The target was a nucleotidyltransferase domain-containing protein from an Anaerolineae bacterium.

Target sequence: MTDSVRDHLGIDDLIKDKREAIIQLAAQYGASNVRVFGSVARGDANESSDIDLLIDQDWSRLSGWGGMALVVALEELLGRKVDVATVEELKPHIQKQALKEAVRL

Starting nanobody, numbered sequentially like the target: QVQLVESGGSLVQPGGSLRLSCAASGRTFSVLLFGWFRQAPGKEREFVAAITASSGTTNYADSAKGRFTLSRDNTKNTVYLQMNSLKPDDTAVYYCAALVRYKVGGLPVLEIYWGQGTQVTVSS

The two are predicted to dock like this:
């Protein structure tokens, strides 16, 4: 009748063996220092959770198209919604928490 | 394969408006991202705006912000660029781009397609 929702999911559950693929894909778009934050990093995600990634960007290599194409390609790779941000793009009250919990891939 | 066809380019006066459209067609595909680029004579092709098909998230170049608006119709695989307050500096060939997913032998393939361009001329 009703299936339980799997929860307390972390990086090993949702990113699995795709760490290197994520890093290589990010590098194609000038992104480095790829980290996971949010529920996946804390180990409290569920099967419907987004994957939140934090990156450093080389602004000389990134366009509006390139940034969006990276997100779309990551979503294809990971099979779920992916949010990608730099620290500067996060609101100040979120930055401290995100940096504290971030896990480098 | 997938083809992109732009339309709507025209000659307009400064301050005028135009609506460009770009339709994607082909066998068994999904558009993941639409974009508009432009190329003025003697200049490099430059990004104008892009929109994701799934969430409708947009990004605009500084030169387009406040004047241009993207929208999409996923059922027709079509993107629209509403251009208002046009200036002579907006004169260019406008190109549609799409990041497309389709399958080859059951495996997903991501590929970028470009249209042939539509001329926009803003002149008094």
């Amino acid at each position: 009748m009703t299936d339980s929702v799997r929860d307390h999911l972390g990086i090993d559950d949702l990113i699995k063996d795709k760490r290197e693929a994520i890093i290589q894909l990010a590098a194609q778009y000038g992104a480095s220092n790829v980290r996971v934050f949010g529920s996946v990093a804390r180990g409290d995600a569920n099967e419907s959770s987004d994957i939140d990634l934090l990156i450093d960007q080389d602004w000389s290599r990134l366009s509006g198209w390139g940034g969006m194409a990276l997100v779309v390609a990551l979503e294809e790779l990971l099979g779920r919604k992916v949010d990608v941000a730099t620290v500067e793009e996060l609101k100040p009250h979120i930055q401290k928490q995100a940096l504290k919990e971030a896990v480098r891939l | 394969q997938v083809q992109l066809v732009e339309s709507g380019g025209s000659l307009v006066q400064p301050g005028g408006s135009l609506r460009l459209s770009c339709a994607a067609s082909g066998r068994t595909f999904s558009v993941l991202l639409f974009g508009w680029f432009r190329q003025a004579p003697g200049k490099e092709r430059e990004f104008v705006a892009a929109i994701t098909a799934s969430s409708g998230t947009t990004n605009y170049a500084d030169s387009a912000k406040g004047r241009f608006t993207l929208s999409r119709d996923n059922t027709k695989n079509t993107v629209y660029l509403q251009m208002n307050s046009l200036k002579p500096d907006d004169t260019a060939v406008y190109y549609c781009a799409a990041l497309v997913r389709y399958k080859v032998g059951g495996l997903p393939v991501l590929e970028i397609y470009w249209g042939q361009g539509t001329q926009v001329t803003v002149s008094s």

Every structure and binding outcome here was predicted by computation, and none was measured.

The first step was L99Q in the binder's CDR3, where leucine lay against the target's Trp65, Ala69 and Val72. Modeling suggested that the binder retained its affinity. Gln99 still reached the target's Trp65 and Ala69, though not Val72, so its carbon stem may have supplied the packing that mattered. The starting design remained the baseline.

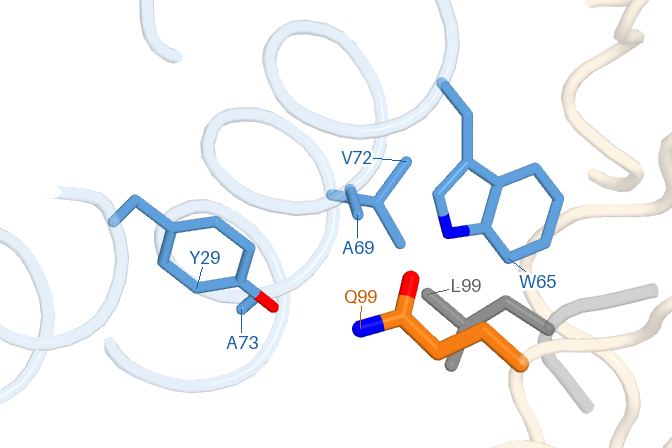
L99Q near the target's Trp65, Ala69 and Val72, with the old side chain gray, the new one orange and target residues blue. Dashes in these pictures mark polar contacts in a single prediction; the discussion ignores those that don't recur across predictions.

Next came L32Y in CDR1, replacing a leucine that rested on the target's Val72 and Glu76. The interface was predicted to become weaker. Tyr32 kept both neighbors and added a hydrogen bond to the target's Glu76, so the contacts did not explain the loss. Leucine stayed.

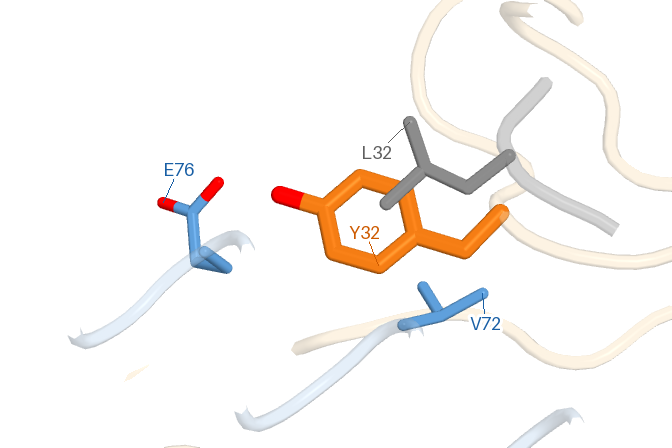
L32Y beside the target's Val72 and Glu76.

S30K + T52V changed a CDR1 serine with no lasting target contact and a CDR2 threonine that grazed the target's Met68 and Val72. Predicted affinity increased relative to the baseline. Val52 settled against the target's Val72, while Lys30 just reached its Glu76. Swapping a hydroxyl for a methyl plausibly suited the nonpolar patch, and lysine offered a charge complementary to glutamate, but neither mutation was tested alone. The pair became the baseline.

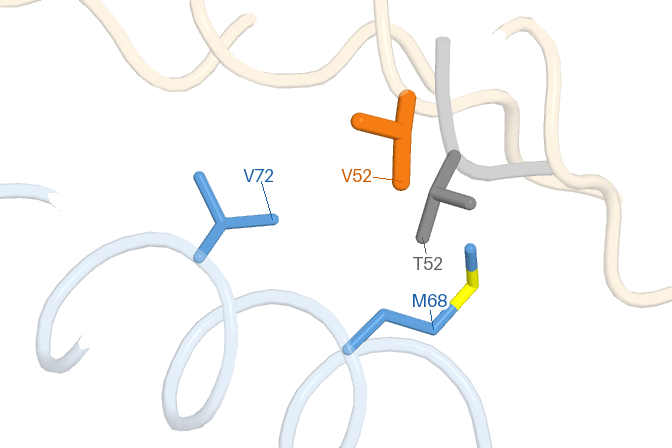
T52V with the target's Met68 and Val72.

In L33F + A98L, the CDR1 leucine had been nestled against the target's Trp65, Met68 and Ala69, and the CDR3 alanine had only brushed Trp65. This binder was predicted to underperform the baseline by a wide margin. It could not be placed reliably on the target, leaving no new contacts to interpret. Both side chains had grown, so crowding by either was possible, and both mutations were dropped.

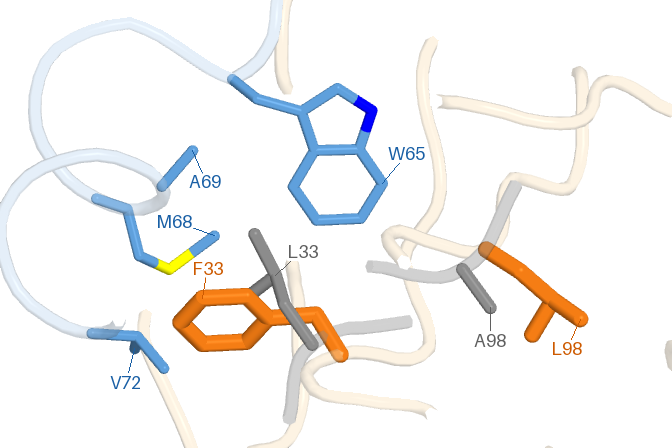
L33F + A98L with the target's Trp65, Met68, Ala69 and Val72.

L33F + L110K combined the same phenylalanine with a change to a CDR3 leucine that touched the target's Ala73. The binder was expected to bind far worse than the baseline, and again no trustworthy complex emerged. The shared Phe33 was a natural suspect, perhaps too bulky for its place, although a charge at binder position 110 could also have disturbed nonpolar packing. Neither was kept.

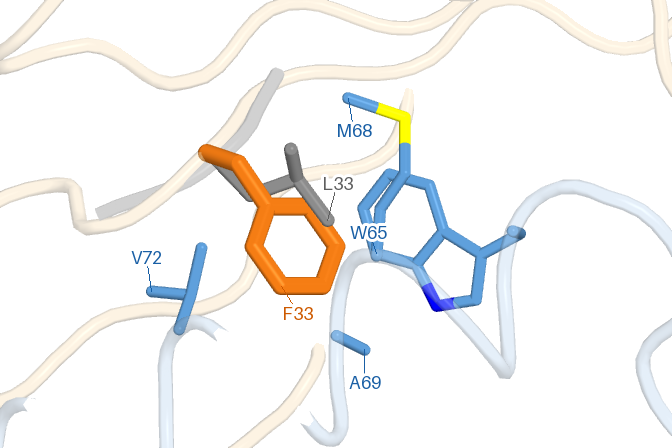
L33F laid onto the earlier design's pose, with the target's Trp65, Met68, Ala69 and Val72.

N59F altered a CDR2 asparagine that leaned on the target's Met68. The predicted consequence for complex formation was a loss. Phe59 still met that methionine, and the binder's Ile112 picked up the target's Tyr29. Aromatic rings often pair well with methionine, so the contacts gave no clear reason, but the baseline kept asparagine.

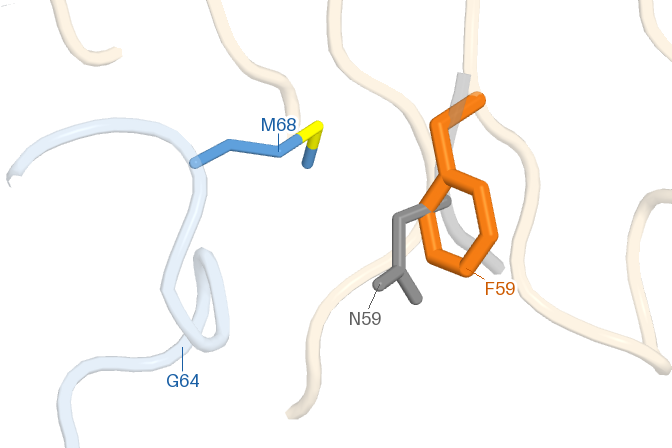
N59F near the target's Gly64 and Met68.

L33I + L99S changed two binder leucines that both contacted the target's Trp65 and Ala69, with Leu33 also reaching Met68. Modeling suggested a large loss of affinity. Ile33 kept the same neighbors, whereas Ser99 gave up the target's Ala69 and hydrogen-bonded to its Tyr29. Elsewhere, the binder's Ala50 and Asn59 left the target's Met68 as Val52 moved onto it, and the binder's Leu110 traded the target's Ala73 for Leu25. This suggested a shifted, poorer fit, and the pair was discarded.

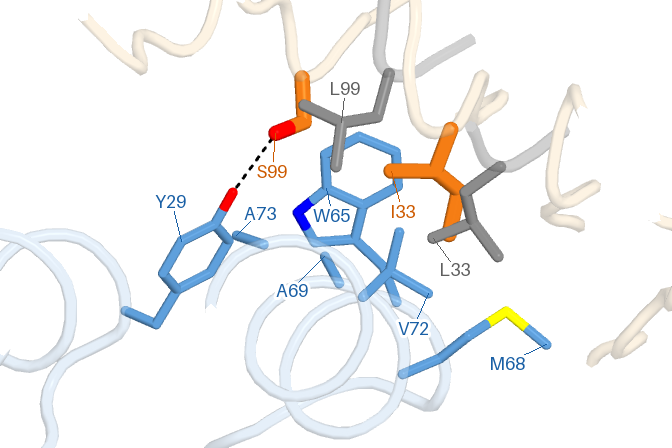
L33I + L99S among the target's Tyr29, Trp65, Met68, Ala69, Val72 and Ala73.

The following step was L33I alone, at the leucine facing the target's Trp65, Met68 and Ala69. The modeled interface became weaker, and the mutation was not kept. Ile33 held those contacts and added the target's Val72, while the binder's Val52 gained Met68. Branching next to the backbone may have fitted less well despite the extra contacts. The decline was milder than with the pair, implying that Ser99 had added harm, perhaps by being too short to cover the surface.

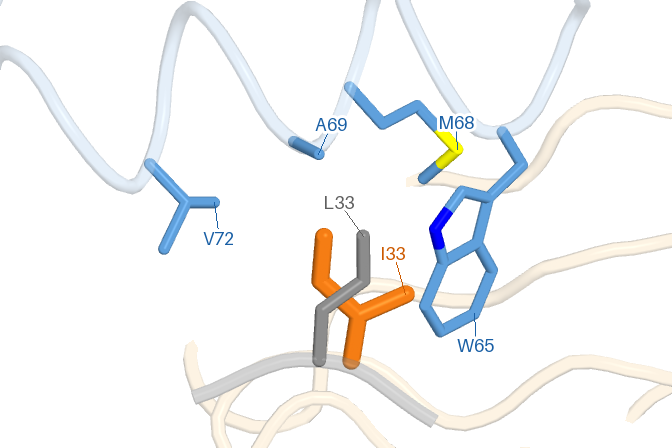
L33I with the target's Trp65, Met68, Ala69 and Val72.

L33V + N59S shortened both that leucine and the binder's asparagine, which shared the target's Met68 as a neighbor. Predicted affinity fell steeply against the baseline. Val33 touched the same target residues as isoleucine had, and Ser59 hardly reached Met68. The binder's Val52 and Leu110 gained the target's Met68 and Glu76, respectively. Looser packing around the methionine was a possible cause, though blame could not be divided. Both mutations were rejected.

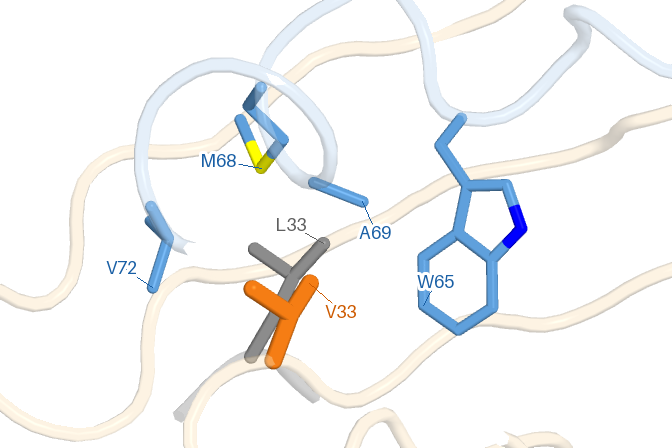
L33V with the target's Trp65, Met68, Ala69 and Val72.

A50V enlarged a CDR2 alanine that sat against the target's Met68. The variant was predicted to underperform the baseline. Val50 contacted the target's Trp65 as well as Met68, but the space may have been too tight to take its added methyl groups comfortably. Alanine was retained.

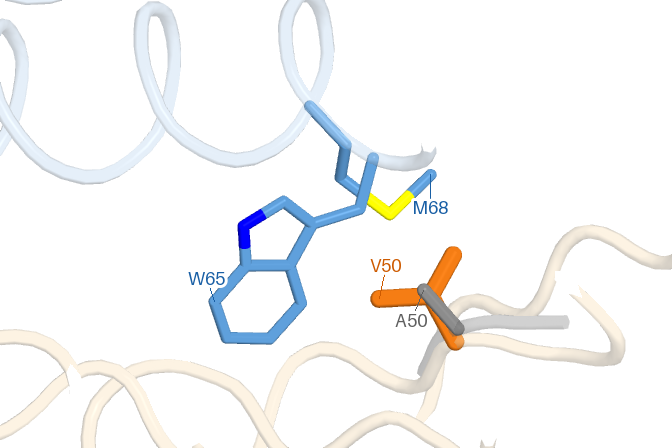
A50V beside the target's Trp65 and Met68.

R101V + L110F changed two CDR3 residues: an arginine salt-bridged to the target's Glu76 and the leucine on its Ala73. The binder was expected to bind better than the baseline. Val101 still touched the target's Glu76, without the salt bridge, and Phe110 spread across its Leu25, Ala73, Glu76 and Leu77. The binder's Asn59 also gained a hydrogen bond to the backbone of the target's Gly64. The ring's broader nonpolar coverage was a plausible source of the gain, although neither mutation was isolated. Both entered the baseline.

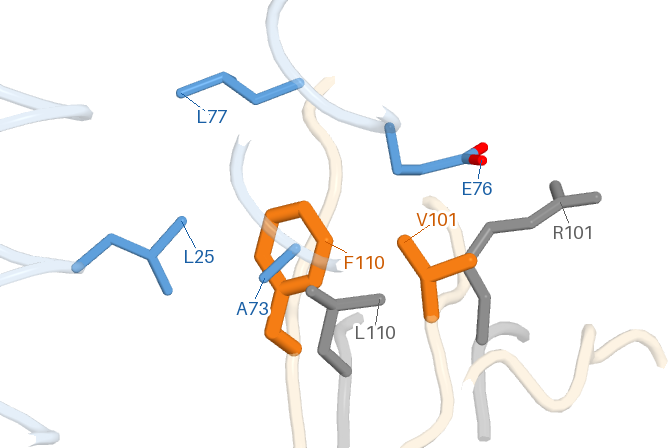
R101V + L110F with the target's Leu25, Ala73, Glu76 and Leu77.

S55G removed a CDR2 side chain that had no persistent contact with the target. Predicted complex formation showed essentially no difference. Gly55 also stayed clear, and the binder's Phe47 lost a contact with the target's Ser63 at no apparent cost. The baseline was unchanged.

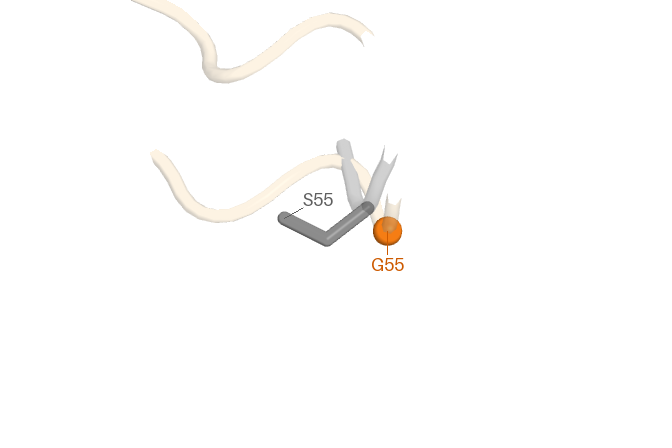
S55G, with no target residue near enough to draw.

I112D placed an acidic side chain in CDR3 where isoleucine had rested against the target's Trp65. Modeling suggested that the binder gained affinity. Asp112 hydrogen-bonded to that tryptophan, presumably through the ring NH, a polar group that isoleucine could not satisfy. The surroundings adjusted too: the binder's Lys30 closed on the target's Glu76, Leu33 exchanged the target's Ala69 for Val72, and the framework's Phe37 took over the target's Gly64 from Phe47, which also left Ser63. The new bond and this resettling may both have helped. The mutation was carried forward.

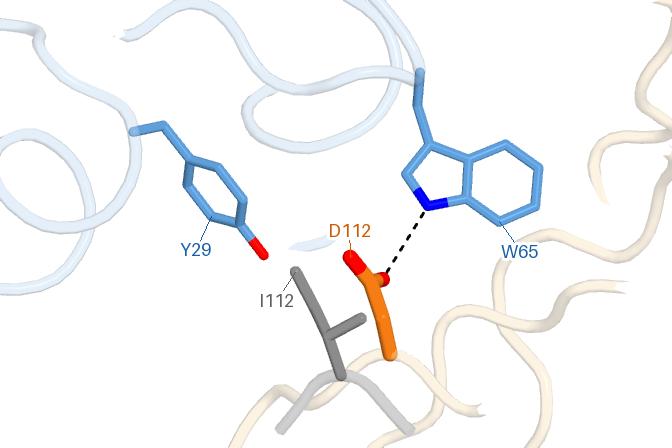
I112D near the target's Tyr29 and Trp65.

S55G + L107I changed residues in CDR2 and CDR3 that made no regular contact with the target. The interface was predicted to become neither stronger nor weaker. Both replacements likewise stayed off the target, which probably explained the indifference. Neither was adopted.

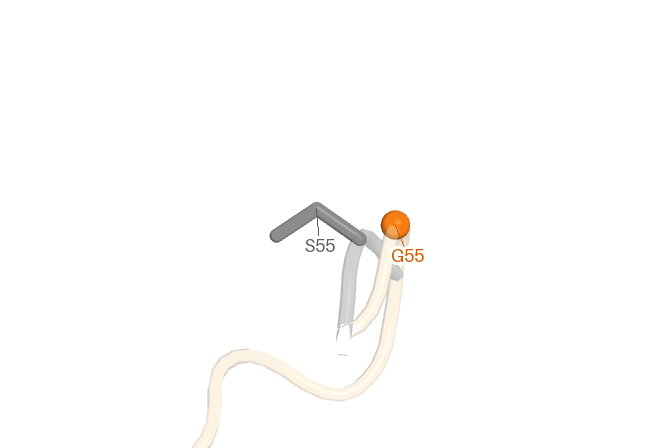
S55G from the paired mutation, with no target residue in drawing range.

L107I was then made by itself, at the same CDR3 leucine outside the interface. Predicted affinity was maintained relative to the baseline. Ile107 found no partner on the target, in keeping with the previous step, and leucine stayed.

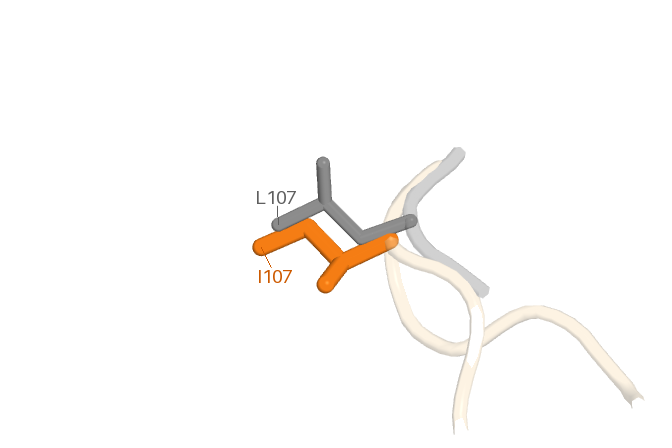
L107I, with no target residue close enough to show.

L32P + P108R replaced the CDR1 leucine on the target's Val72 and Glu76, along with a CDR3 proline that skimmed its Leu77. This binder was predicted to fall far short of the baseline. Pro32 kept only the target's Val72, and Arg108 made just glancing contact with Glu76 and Leu77. The binder's Phe47 lost the target's Met68, and a hydrogen bond from the Phe110 backbone to the target's Gln28 disappeared. Adding one proline and removing another could have reshaped either loop. The pair was dropped.

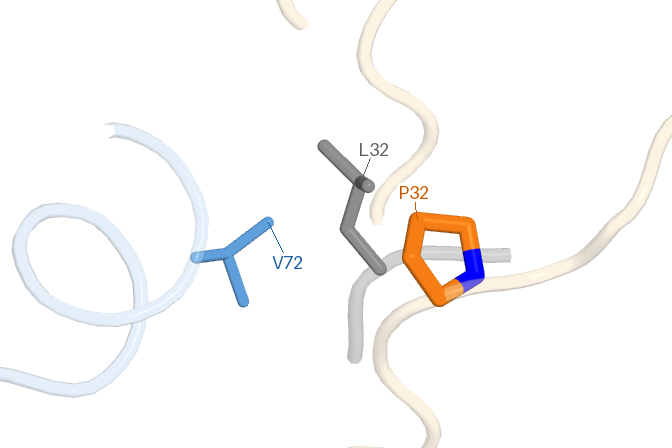
L32P near the target's Val72, with the old binder laid onto the new pose.

L32V + L99M again changed the leucine on the target's Val72 and Glu76, this time with the CDR3 leucine on its Trp65 and Ala69. The binder was expected to bind worse than the baseline. Val32 fell short of the target's Glu76, while Met99 kept the old contacts and added Val72. The bond between the binder's Phe110 backbone and the target's Gln28 was again lost. Reduced reach at binder position 32 may have mattered, but methionine could not be cleared, and neither mutation was kept.

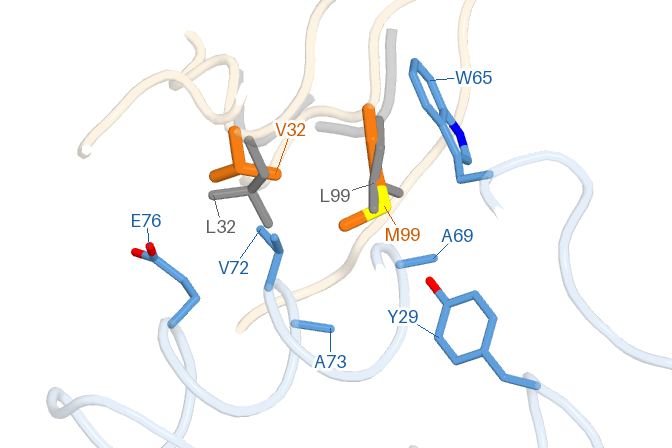
L32V + L99M among the target's Tyr29, Trp65, Ala69, Val72, Ala73 and Glu76.

A53L enlarged a CDR2 alanine that did not consistently touch the target. The computed effect on complex formation was negligible. Leu53 remained out of contact, apparently adding bulk where there was nothing to meet, and the binder's Ala50 slipped off the target's Met68. The baseline stood.

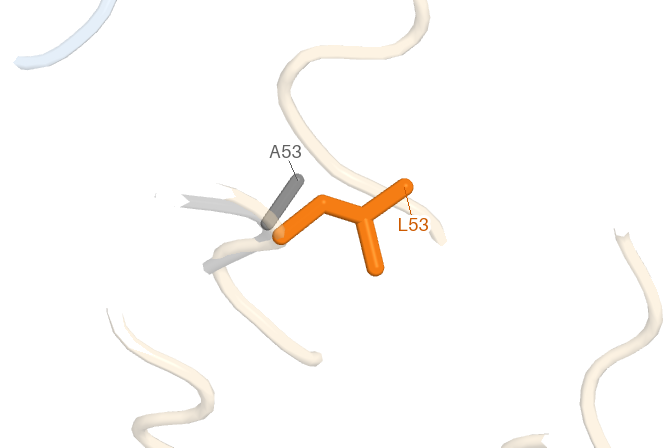
A53L, with no target residue near enough to draw.

V109I lengthened a CDR3 valine that had no stable partner on the target. Modeling suggested that affinity stayed about the same. Ile109 made no lasting contact either, probably because it faced away from the interface, and it was not adopted.

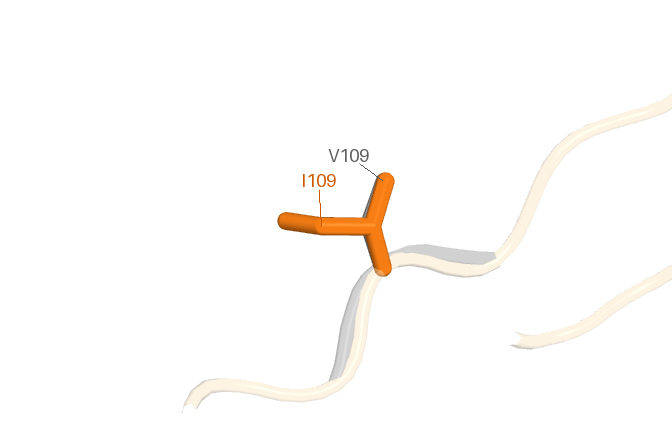
V109I, with no target residue in drawing range.

The best design overall carried S30K + T52V + R101V + L110F + I112D. It was predicted to bind far better than the starting nanobody, with a confidently modeled interface.

Final sequence: QVQLVESGGSLVQPGGSLRLSCAASGRTFKVLLFGWFRQAPGKEREFVAAIVASSGTTNYADSAKGRFTLSRDNTKNTVYLQMNSLKPDDTAVYYCAALVVYKVGGLPVFEDYWGQGTQVTVSS

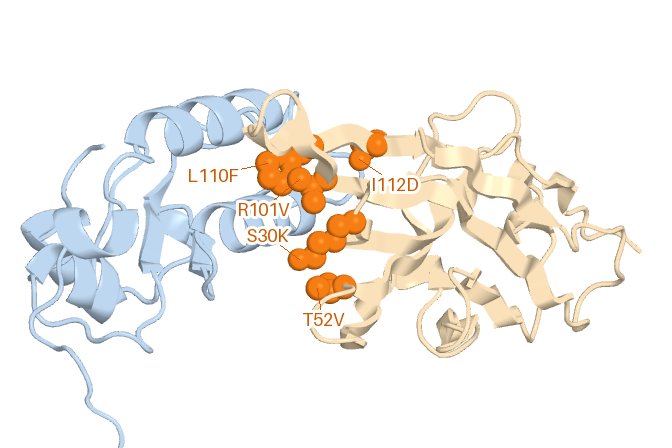
The whole final complex, with the target pale blue, the binder pale orange and side chains that differ from the start as orange spheres.

The predictions favored closely fitted nonpolar side chains over the target's Trp65, Met68, Ala69 and Val72. On the binder, this meant leucine at 32 and 33, a small alanine at 50, and leucine or the similarly sized glutamine at 99, supported by the unchanged Phe37, Phe47 and Ala97. Asparagine was preferred to phenylalanine at 59. Binder Val52 on the target's Val72, and Phe110 across its Leu25, Ala73 and Glu76, belonged to favored pairs, so their individual contributions remained uncertain.

Polar groups were favored in specific places. The clearest was binder Asp112, hydrogen-bonded to the target's Trp65. In the final model, binder Lys30 formed a salt bridge with the target's Glu76, and the Phe110 backbone bonded to its Gln28. The original salt bridge from binder position 101 appeared dispensable, at least with valine there and phenylalanine at 110.

The predictions argued against replacing binder Leu32 or Leu33, since every variant that did so fared worse, and against enlarging Ala50 or shrinking position 99 to serine. The changes tried at binder positions 53, 55, 107 and 109, away from the target, offered nothing. An added contact or hydrogen bond did not by itself raise predicted affinity, and side-chain shape appeared to count for more.